Editing a nanobody against a cyanobacterial Dabb family protein

The target is a Dabb family protein from Cyanobacteriota, or possibly one domain of it: MNVYSILLTGLTLGSFSVSLPVSREVQRRHANSSIVRHIVLVDLKPEVSQAEIDELVEVGLYQLQKIPGVLTLEFGETARDDRPVHIGDYDLAIYMEFENLADLDRYRSHPVHEDFVADYQHLWDGIRVLDFYGQSLDR

The starting nanobody, numbered sequentially along its chain like the target, is: QVQLQESGGGLVQAGGSLRLSCAASGSVSTKNIRTWYRQAPGKQREWVATMNRNGDLFYASSVEGRFTLSRDNAKNTVYLQMNSLKPEDTAVYYCNLRQDGASYWGQGTQVTVSS

Predicted starting complex, target first:
């Protein structure tokens, strides 16, 4: 959505090329440069052993962290699922951060990522993915 | 199509060393994954170490710094050098080879670490 028309205070509105207040379009462009959070929920097959899970996690942590553009990588398990709003029907979660969507796309197509998936995808029945922009109060 | 044979197990005092071997025979791909697992009596099988299809090495936190994987391509053999052994390392050690969607297991070799 391209909603603009509101200029920040302290600058002159006009037809000139001026350093006016940041418009909504400039704010949208800055938001699009926000860190991308990538969450993968992994449903493992019932026969997968703890040994296979440990292997998957350790290999994944070391192998995928080396891919260019990966800022953060964590594997984890469900911390709690005791509320109706909790998603609790997954076995592993993978949390990642990227500078932008382009870096995430390069990660997903990177040969190291493709090899990892090829080596381990037999362990899972499926995945569900959330990708979102983060916003926080920076100083 | 692929057969694995572990060797090198035995009895050793705590602090000692052993080197396990896993020789593979048959139609071994150049893009294979070699993994060591271990299982102590009454416990679940535990992952120990993996060499991935590109030769990268990964270790369980319980053995990192003490155990080292290596391979000899001419012999299709993977080695697990085990140093600073502890009584909790006592287990049957199994090697595994994965390639082309198939998984192959050795028969296991006993490692016993006395205190």
């Amino acid at each position: 959505m391209n909603v603009y028309s509101i200029l920040l205070t302290g600058l002159t509105l006009g037809s000139f090329s001026v350093s006016l207040p940041v418009s909504r379009e400039v704010q949208r462009r800055h938001a699009n440069s926000s860190i991308v959070r990538h969450i993968v929920l992994v449903d493992l097959k019932p026969e997968v052993s703890q040994a296979e899970i440990d292997e998957l996690v350790e290999v994944g942590l070391y192998q995928l962290q080396k891919i260019p553009g990966v800022l953060t990588l964590e594997f984890g398990e469900t911390a709690r699922d005791d509320r109706p709003v909790h998603i609790g029907d997954y076995d592993l979660a993978i949390y990642m951060e990227f500078e932008n969507l382009a870096d995430l796309d390069r990660y997903r197509s990177h040969p190291v990522h493709e090899d990892f998936v090829a080596d381990y995808q037999h362990l899972w029945d499926g995945i569900r993915v959330l990708d979102f922009y983060g916003q926080s109060l920076d100083r | 199509q692929v057969q694995l044979q572990e060797s090198g197990g035995g009895l050793v005092q705590a602090g000692g060393s052993l080197r396990l071997s896993c020789a593979a025979s048959g139609s071994v791909s150049t893009k294979n994954i070699r993994t060591w697992y271990r299982q102590a009596p009454g416990k679940q099988r535990e992952w120990v170490a993996t060499m991935n299809r590109n030769g990268d090495l990964f270790y369980a936190s319980s053995v990192e710094g003490r155990f080292t994987l290596s391979r000899d391509n001419a012999k299709n053999t993977v080695y697990l050098q085990m140093n600073s052994l502890k009584p909790e390392d006592t287990a049957v050690y199994y090697c595994n080879l994965r390639q082309d969607g198939a998984s192959y297991w050795g028969q296991g070799t006993q490692v016993t670490v006395s205190s």

All structures and binding effects described here come from computer modelling and have not been measured.

The first design carries R98Y in the nanobody's CDR3 and is predicted to strengthen binding. The arginine forms a salt bridge with the target's E55, whereas the tyrosine lies against target residues D119 and H122 and hydrogen bonds to the histidine. An uncharged ring with a polar tip seems to gain more on this patch than the charge pair provides. This design becomes the parent, the best so far and the base for further edits.

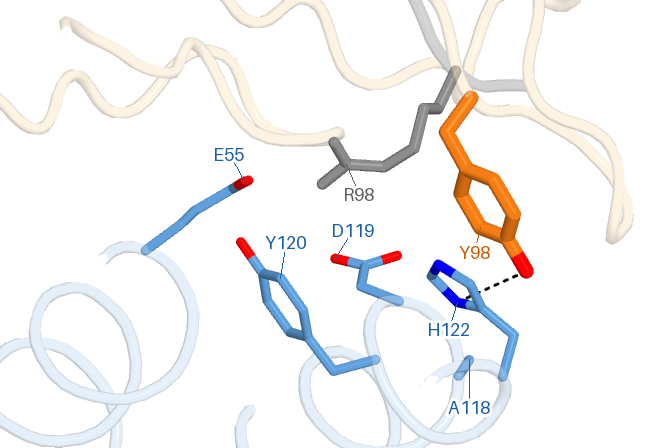
R98Y, with the old side chain in gray, the new one in orange and target residues, including E55, D119 and H122, in blue. In every panel, a dashed line is a polar contact in that particular model; the description keeps to bonds found in a majority of the models.

With I33L in CDR1, predicted affinity increases again. Isoleucine rests only on the target's D119, while leucine reaches Y120 as well. The two are the same size, but leucine branches farther from the backbone, which probably suits the shape of this site. Elsewhere on the nanobody, T35 settles against the target's E55 and Y98 gives up its hydrogen bond to H122. L33 joins Y98 in the parent.

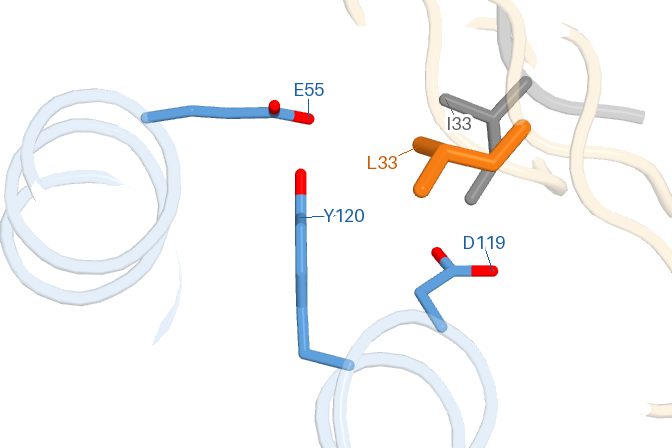
I33L beside target residues E55, D119 and Y120.

N54H, in CDR2, is predicted to weaken binding. Both asparagine and histidine hydrogen bond to the target's D115. The neighbouring R53 gains a salt bridge to D115 but stops packing against D119, while the nanobody's W47 picks up the target's D54 and Y98 recovers its bond to H122. These mixed changes do not clearly explain the decline, and the parent keeps N54.

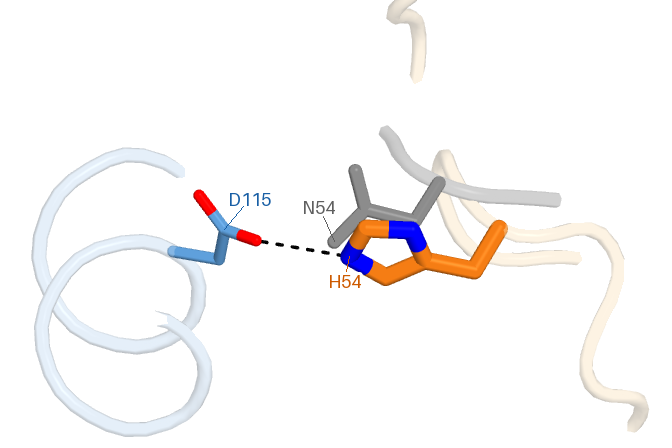
N54H next to the target's D115.

Back in CDR1, L33Y makes the modelled interaction much weaker. Leucine sits against the target's D119 and Y120, but with tyrosine the nanobody has no reliable placement, so there are no new contacts to read. A long, rigid ring may be hard to accommodate where leucine fits. The edit is dropped.

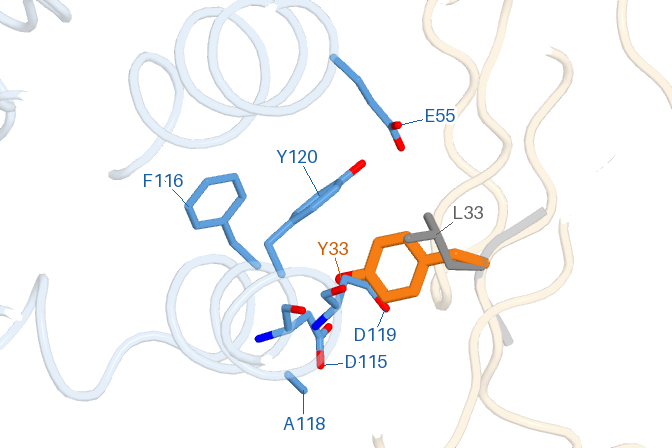
L33Y laid onto the parent's pose, among target residues including E55, D119 and Y120.

The CDR2 edit T50A is predicted to be beneficial. In the parent, threonine hydrogen bonds to the target's E55, while alanine only grazes E55, V59 and Y120. Meanwhile W47, in the nanobody's framework, comes to rest on V59. Trimming position 50 may let the surfaces settle together in a way that outweighs the lost bond. The parent now carries R98Y + I33L + T50A.

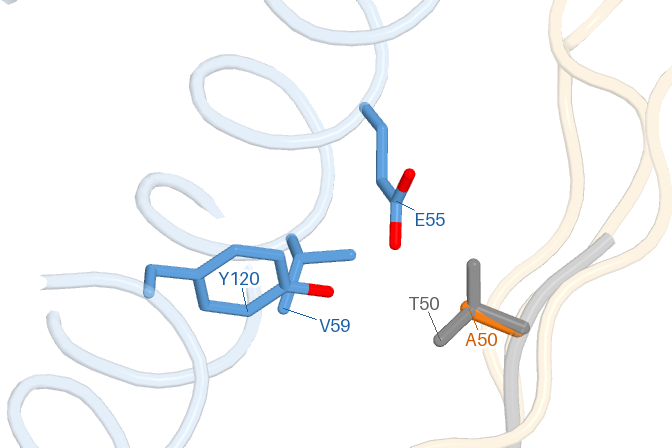
T50A with target residues E55, V59 and Y120.

Predicted affinity decreases with R53S, also in CDR2. Arginine lies along the target's D115, A118 and D119, and holds D119 through both a salt bridge and a backbone hydrogen bond. Serine manages a hydrogen bond to D119 without the packing, and the nanobody's W47 loses touch with V59. This acidic stretch appears to favor arginine's reach and positive charge, so R53 stays.

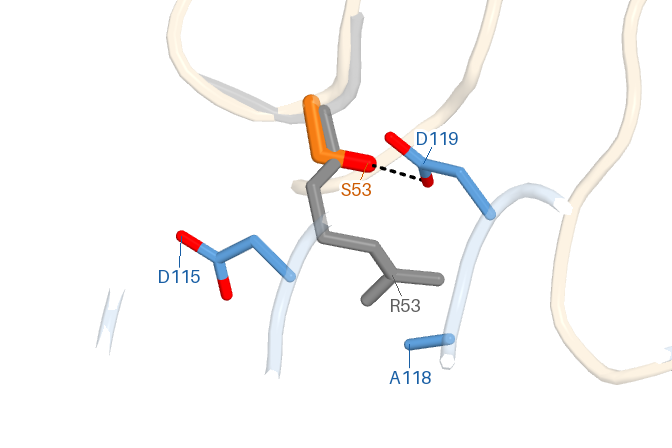
R53S facing target residues D115, A118 and D119.

Shrinking the CDR1 leucine with L33A is predicted to weaken binding sharply. No dependable complex emerges. A methyl group is probably too short to cover the target's D119 and Y120 as leucine does, so the trimming that helps at position 50 does not transfer here. Leucine is retained.

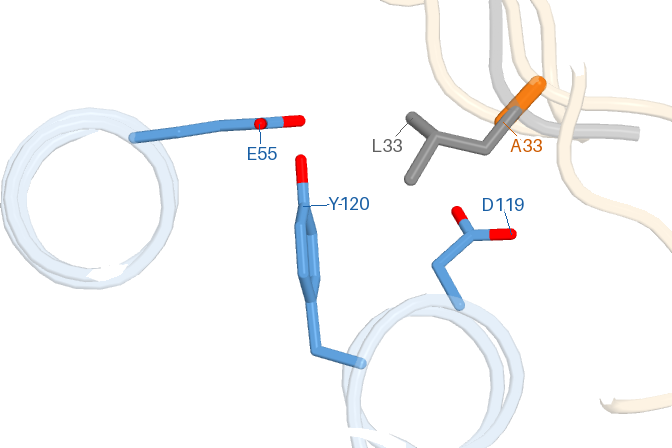
L33A superimposed on the parent's pose, near target residues E55, D119 and Y120.

One residue earlier in the loop, N32P is predicted to be strongly deleterious. The asparagine only brushes the target's D119, yet the proline variant cannot be placed with any confidence. So faint a contact hardly explains the loss. Proline restricts the backbone and lacks an amide hydrogen, so it may distort the loop that presents L33. The parent is unchanged.

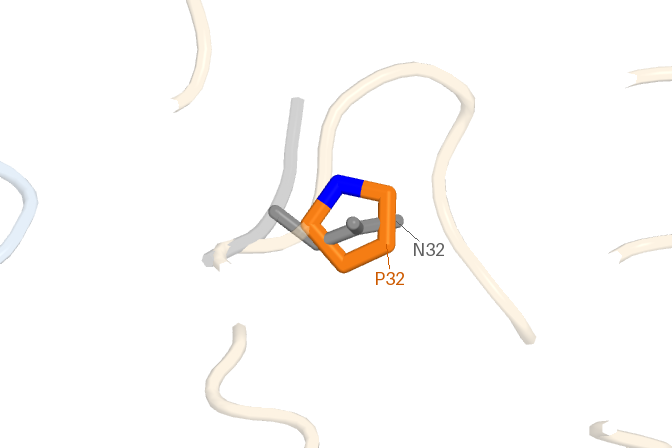
N32P laid onto the parent's pose, with no target residue close enough to be drawn.

Y98N, in CDR3, is predicted to be neutral. Tyrosine packs against the target's D119 and H122, while asparagine leaves D119 but both touches and hydrogen bonds to H122. The nanobody's W47 also slips off V59. The ring is evidently not essential in the model, perhaps because a small amide can make up for it by engaging the histidine. With no clear gain, the parent keeps tyrosine.

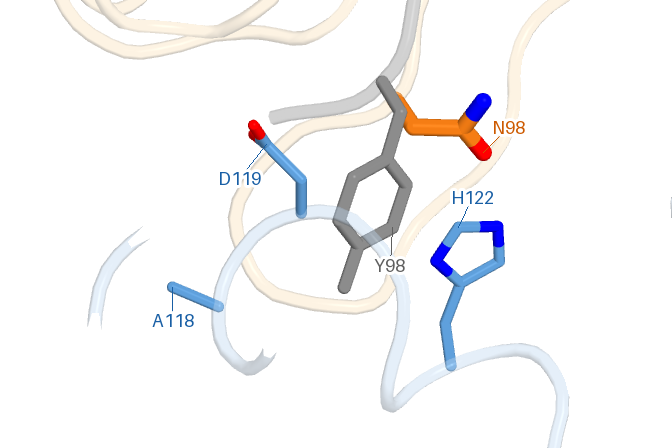
Y98N alongside target residues A118, D119 and H122.

For Y98E, the modelled interaction gets far weaker. In place of tyrosine's contacts with the target's D119 and H122, there is no trustworthy arrangement of the two proteins. Glutamate would bring a negative charge close to D119 on an already acidic surface, making repulsion a plausible cause. It is not carried forward.

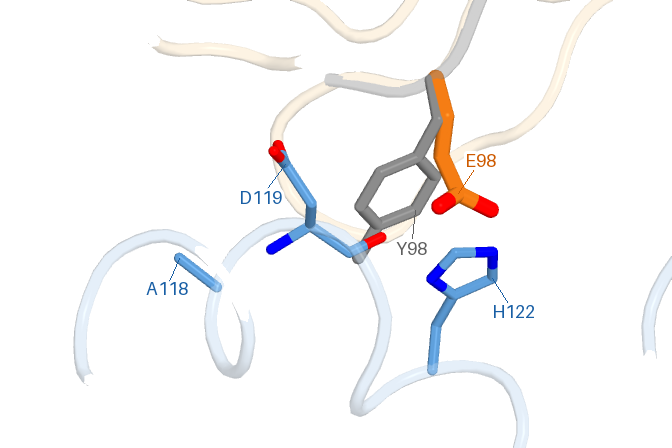
Y98E overlaid on the parent's pose, by target residues A118, D119 and H122.

Restoring the original arginine with Y98R also brings a large decrease in predicted affinity. The packing on the target's D119 and H122 gives way to an uncertain pose, although this same arginine pairs with E55 in the starting design. Positions 33 and 50 have changed since then, so its usefulness may depend on its surroundings. Opposite charge alone is apparently not enough here, and Y98 remains.

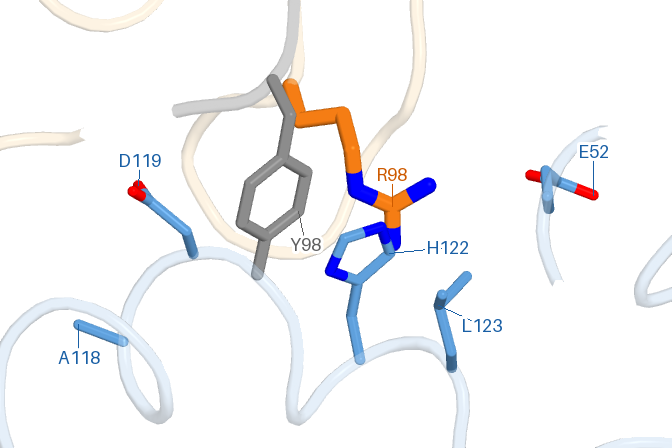
Y98R placed on the parent's pose, with target residues including E52, D119 and H122.

In CDR2, F58L is predicted to weaken binding substantially. Phenylalanine spreads across V59, Y62 and Q63 on a target helix, whereas the leucine variant finds no convincing way to sit on the target. Both side chains are hydrophobic, which suggests that the broad, flat ring is what this patch needs. The parent holds on to F58.

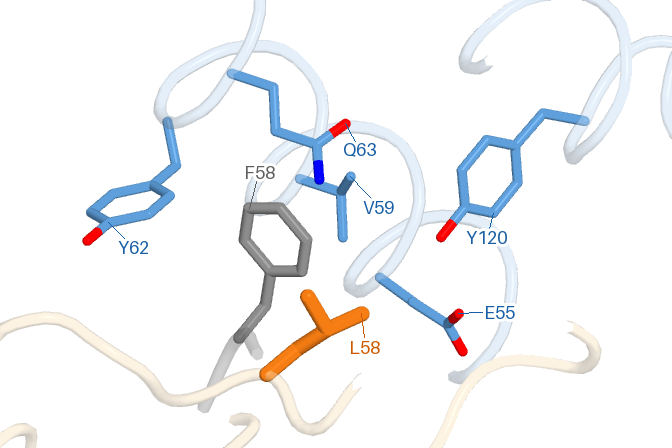
F58L against target residues including V59, Y62 and Q63.

Reverting the CDR1 leucine with L33I is predicted to be highly deleterious. Isoleucine keeps the target's D119 but loses Y120. The nanobody's W47 also leaves V59, and R53 loses its packing on A118 and its backbone hydrogen bond to D119. New contacts from A50 to E55 and from Y98 to H122 do not appear to compensate. The branching at position 33 seems to influence how the wider interface seats, and leucine stays.

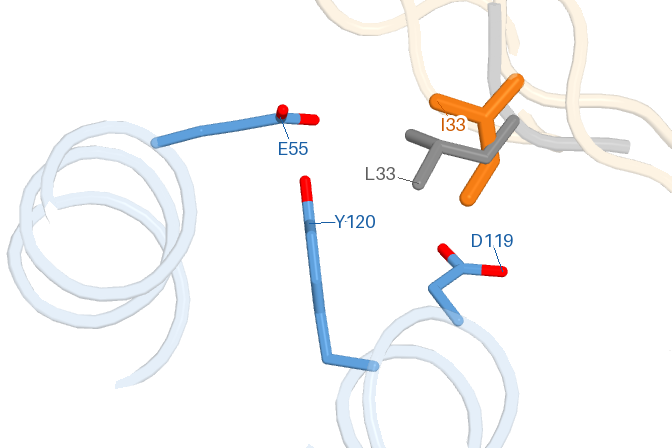
L33I near target residues E55, D119 and Y120.

T35R, at the end of CDR1, causes a steep fall in predicted affinity. Threonine nestles against the target's E55 and hydrogen bonds to it. Arginine might seem a natural partner for a glutamate, but the model cannot settle on a bound position for this variant. There is probably too little room for such a long side chain. The edit is set aside.

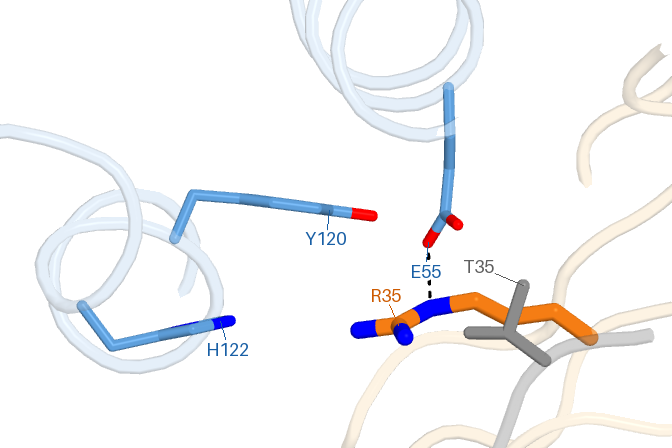
T35R with target residues E55, Y120 and H122.

The modelled interaction gets much weaker with L33F in CDR1. Phenylalanine packs on the target's D119 and Y120 just as leucine does, and Y98 gains a hydrogen bond to H122. However, the nanobody's W47 comes away from V59, and R53 loses its backbone hydrogen bond to D119. These changes only partly explain so large a drop, though the ring may hold the surfaces in a poorer alignment. L33 is kept.

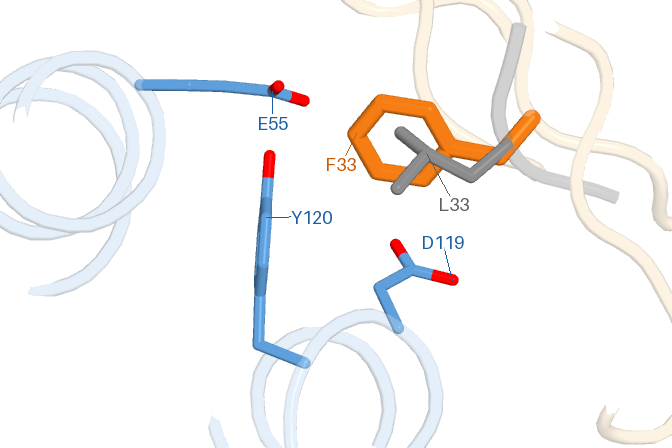
L33F beside target residues E55, D119 and Y120.

N52S, in CDR2, is predicted to weaken binding severely. Asparagine hydrogen bonds to the target's Q63, and with serine the placement of the whole nanobody becomes doubtful. Serine can form hydrogen bonds too, but it may be too short to reach the glutamine or to support the loop in the same way. The parent retains N52.

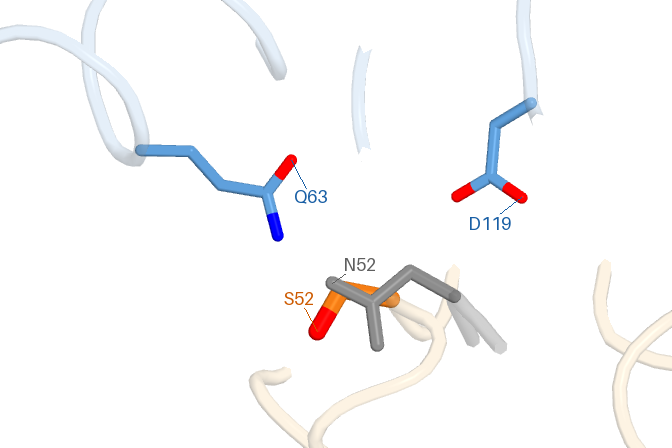
N52S with target residues Q63 and D119.

With Y98I in CDR3, predicted affinity decreases greatly. Tyrosine's packing on the target's D119 and H122 disappears, the nanobody shifts to a different pose, and isoleucine makes no consistent contact. Taken with the asparagine, glutamate and arginine variants, this suggests that position 98 prefers a side chain that is polar but uncharged. The edit is not adopted.

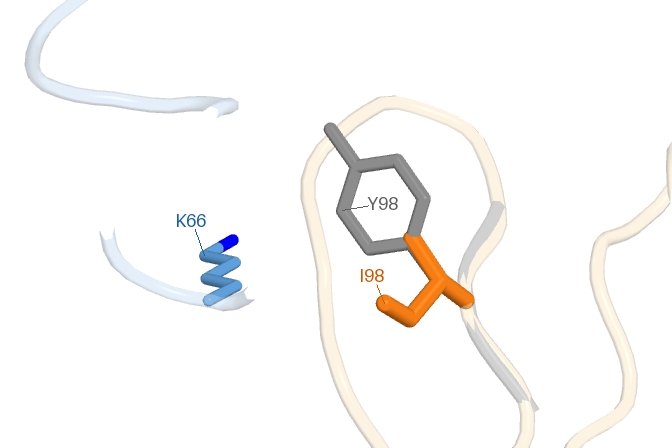
Y98I, with the parent laid onto the new pose and the target's K66 drawn.

The best design overall is R98Y + I33L + T50A, which has a confidently modelled interface and is predicted to bind far more strongly than the starting nanobody: QVQLQESGGGLVQAGGSLRLSCAASGSVSTKNLRTWYRQAPGKQREWVAAMNRNGDLFYASSVEGRFTLSRDNAKNTVYLQMNSLKPEDTAVYYCNLYQDGASYWGQGTQVTVSS

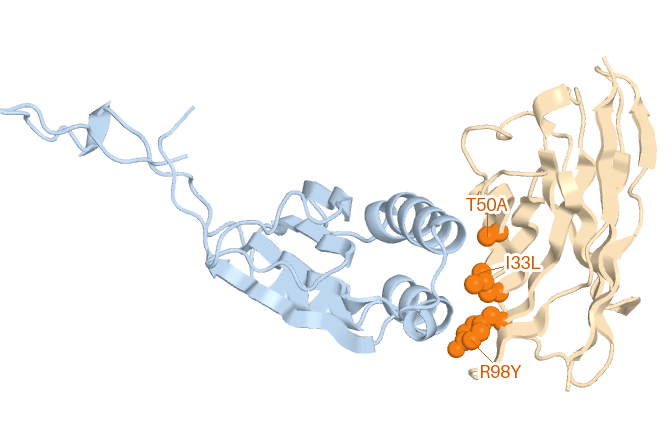
The final complex, with the target in pale blue, the nanobody in pale orange and the side chains that differ from the start as orange spheres.

The predictions favor a binder that covers two helical stretches of this target. Along the stretch from A51 to Q63, the nanobody's F58 lays an aromatic ring over V59, Y62 and Q63, and N52 offers an amide to Q63. The target's E55 takes hydrogen bonds from the nanobody's compact T35 and from Y37, while a small alanine at position 50 appears to help W47 reach V59. Framework residues Y37, R45 and W47 all pack on this stretch in the model, though none is tested by an edit.

Along the target's D115 to H122, the predictions favor a long, positive arginine at nanobody position 53 to pair with D119, and asparagine over histidine at 54 for D115. Position 33 is best served by leucine against D119 and Y120, with every smaller, aromatic or differently branched alternative tried faring worse. Position 98 does well with an uncharged polar group facing H122, either tyrosine or asparagine.

The model argues against charged or purely aliphatic side chains at nanobody position 98, proline at 32, arginine at 35, and smaller replacements for N52, R53 or F58. Although the target surface is acidic, the predictions reward positive charge only where it fits, and an extra hydrogen bond can count for less than the close packing of the residues around it.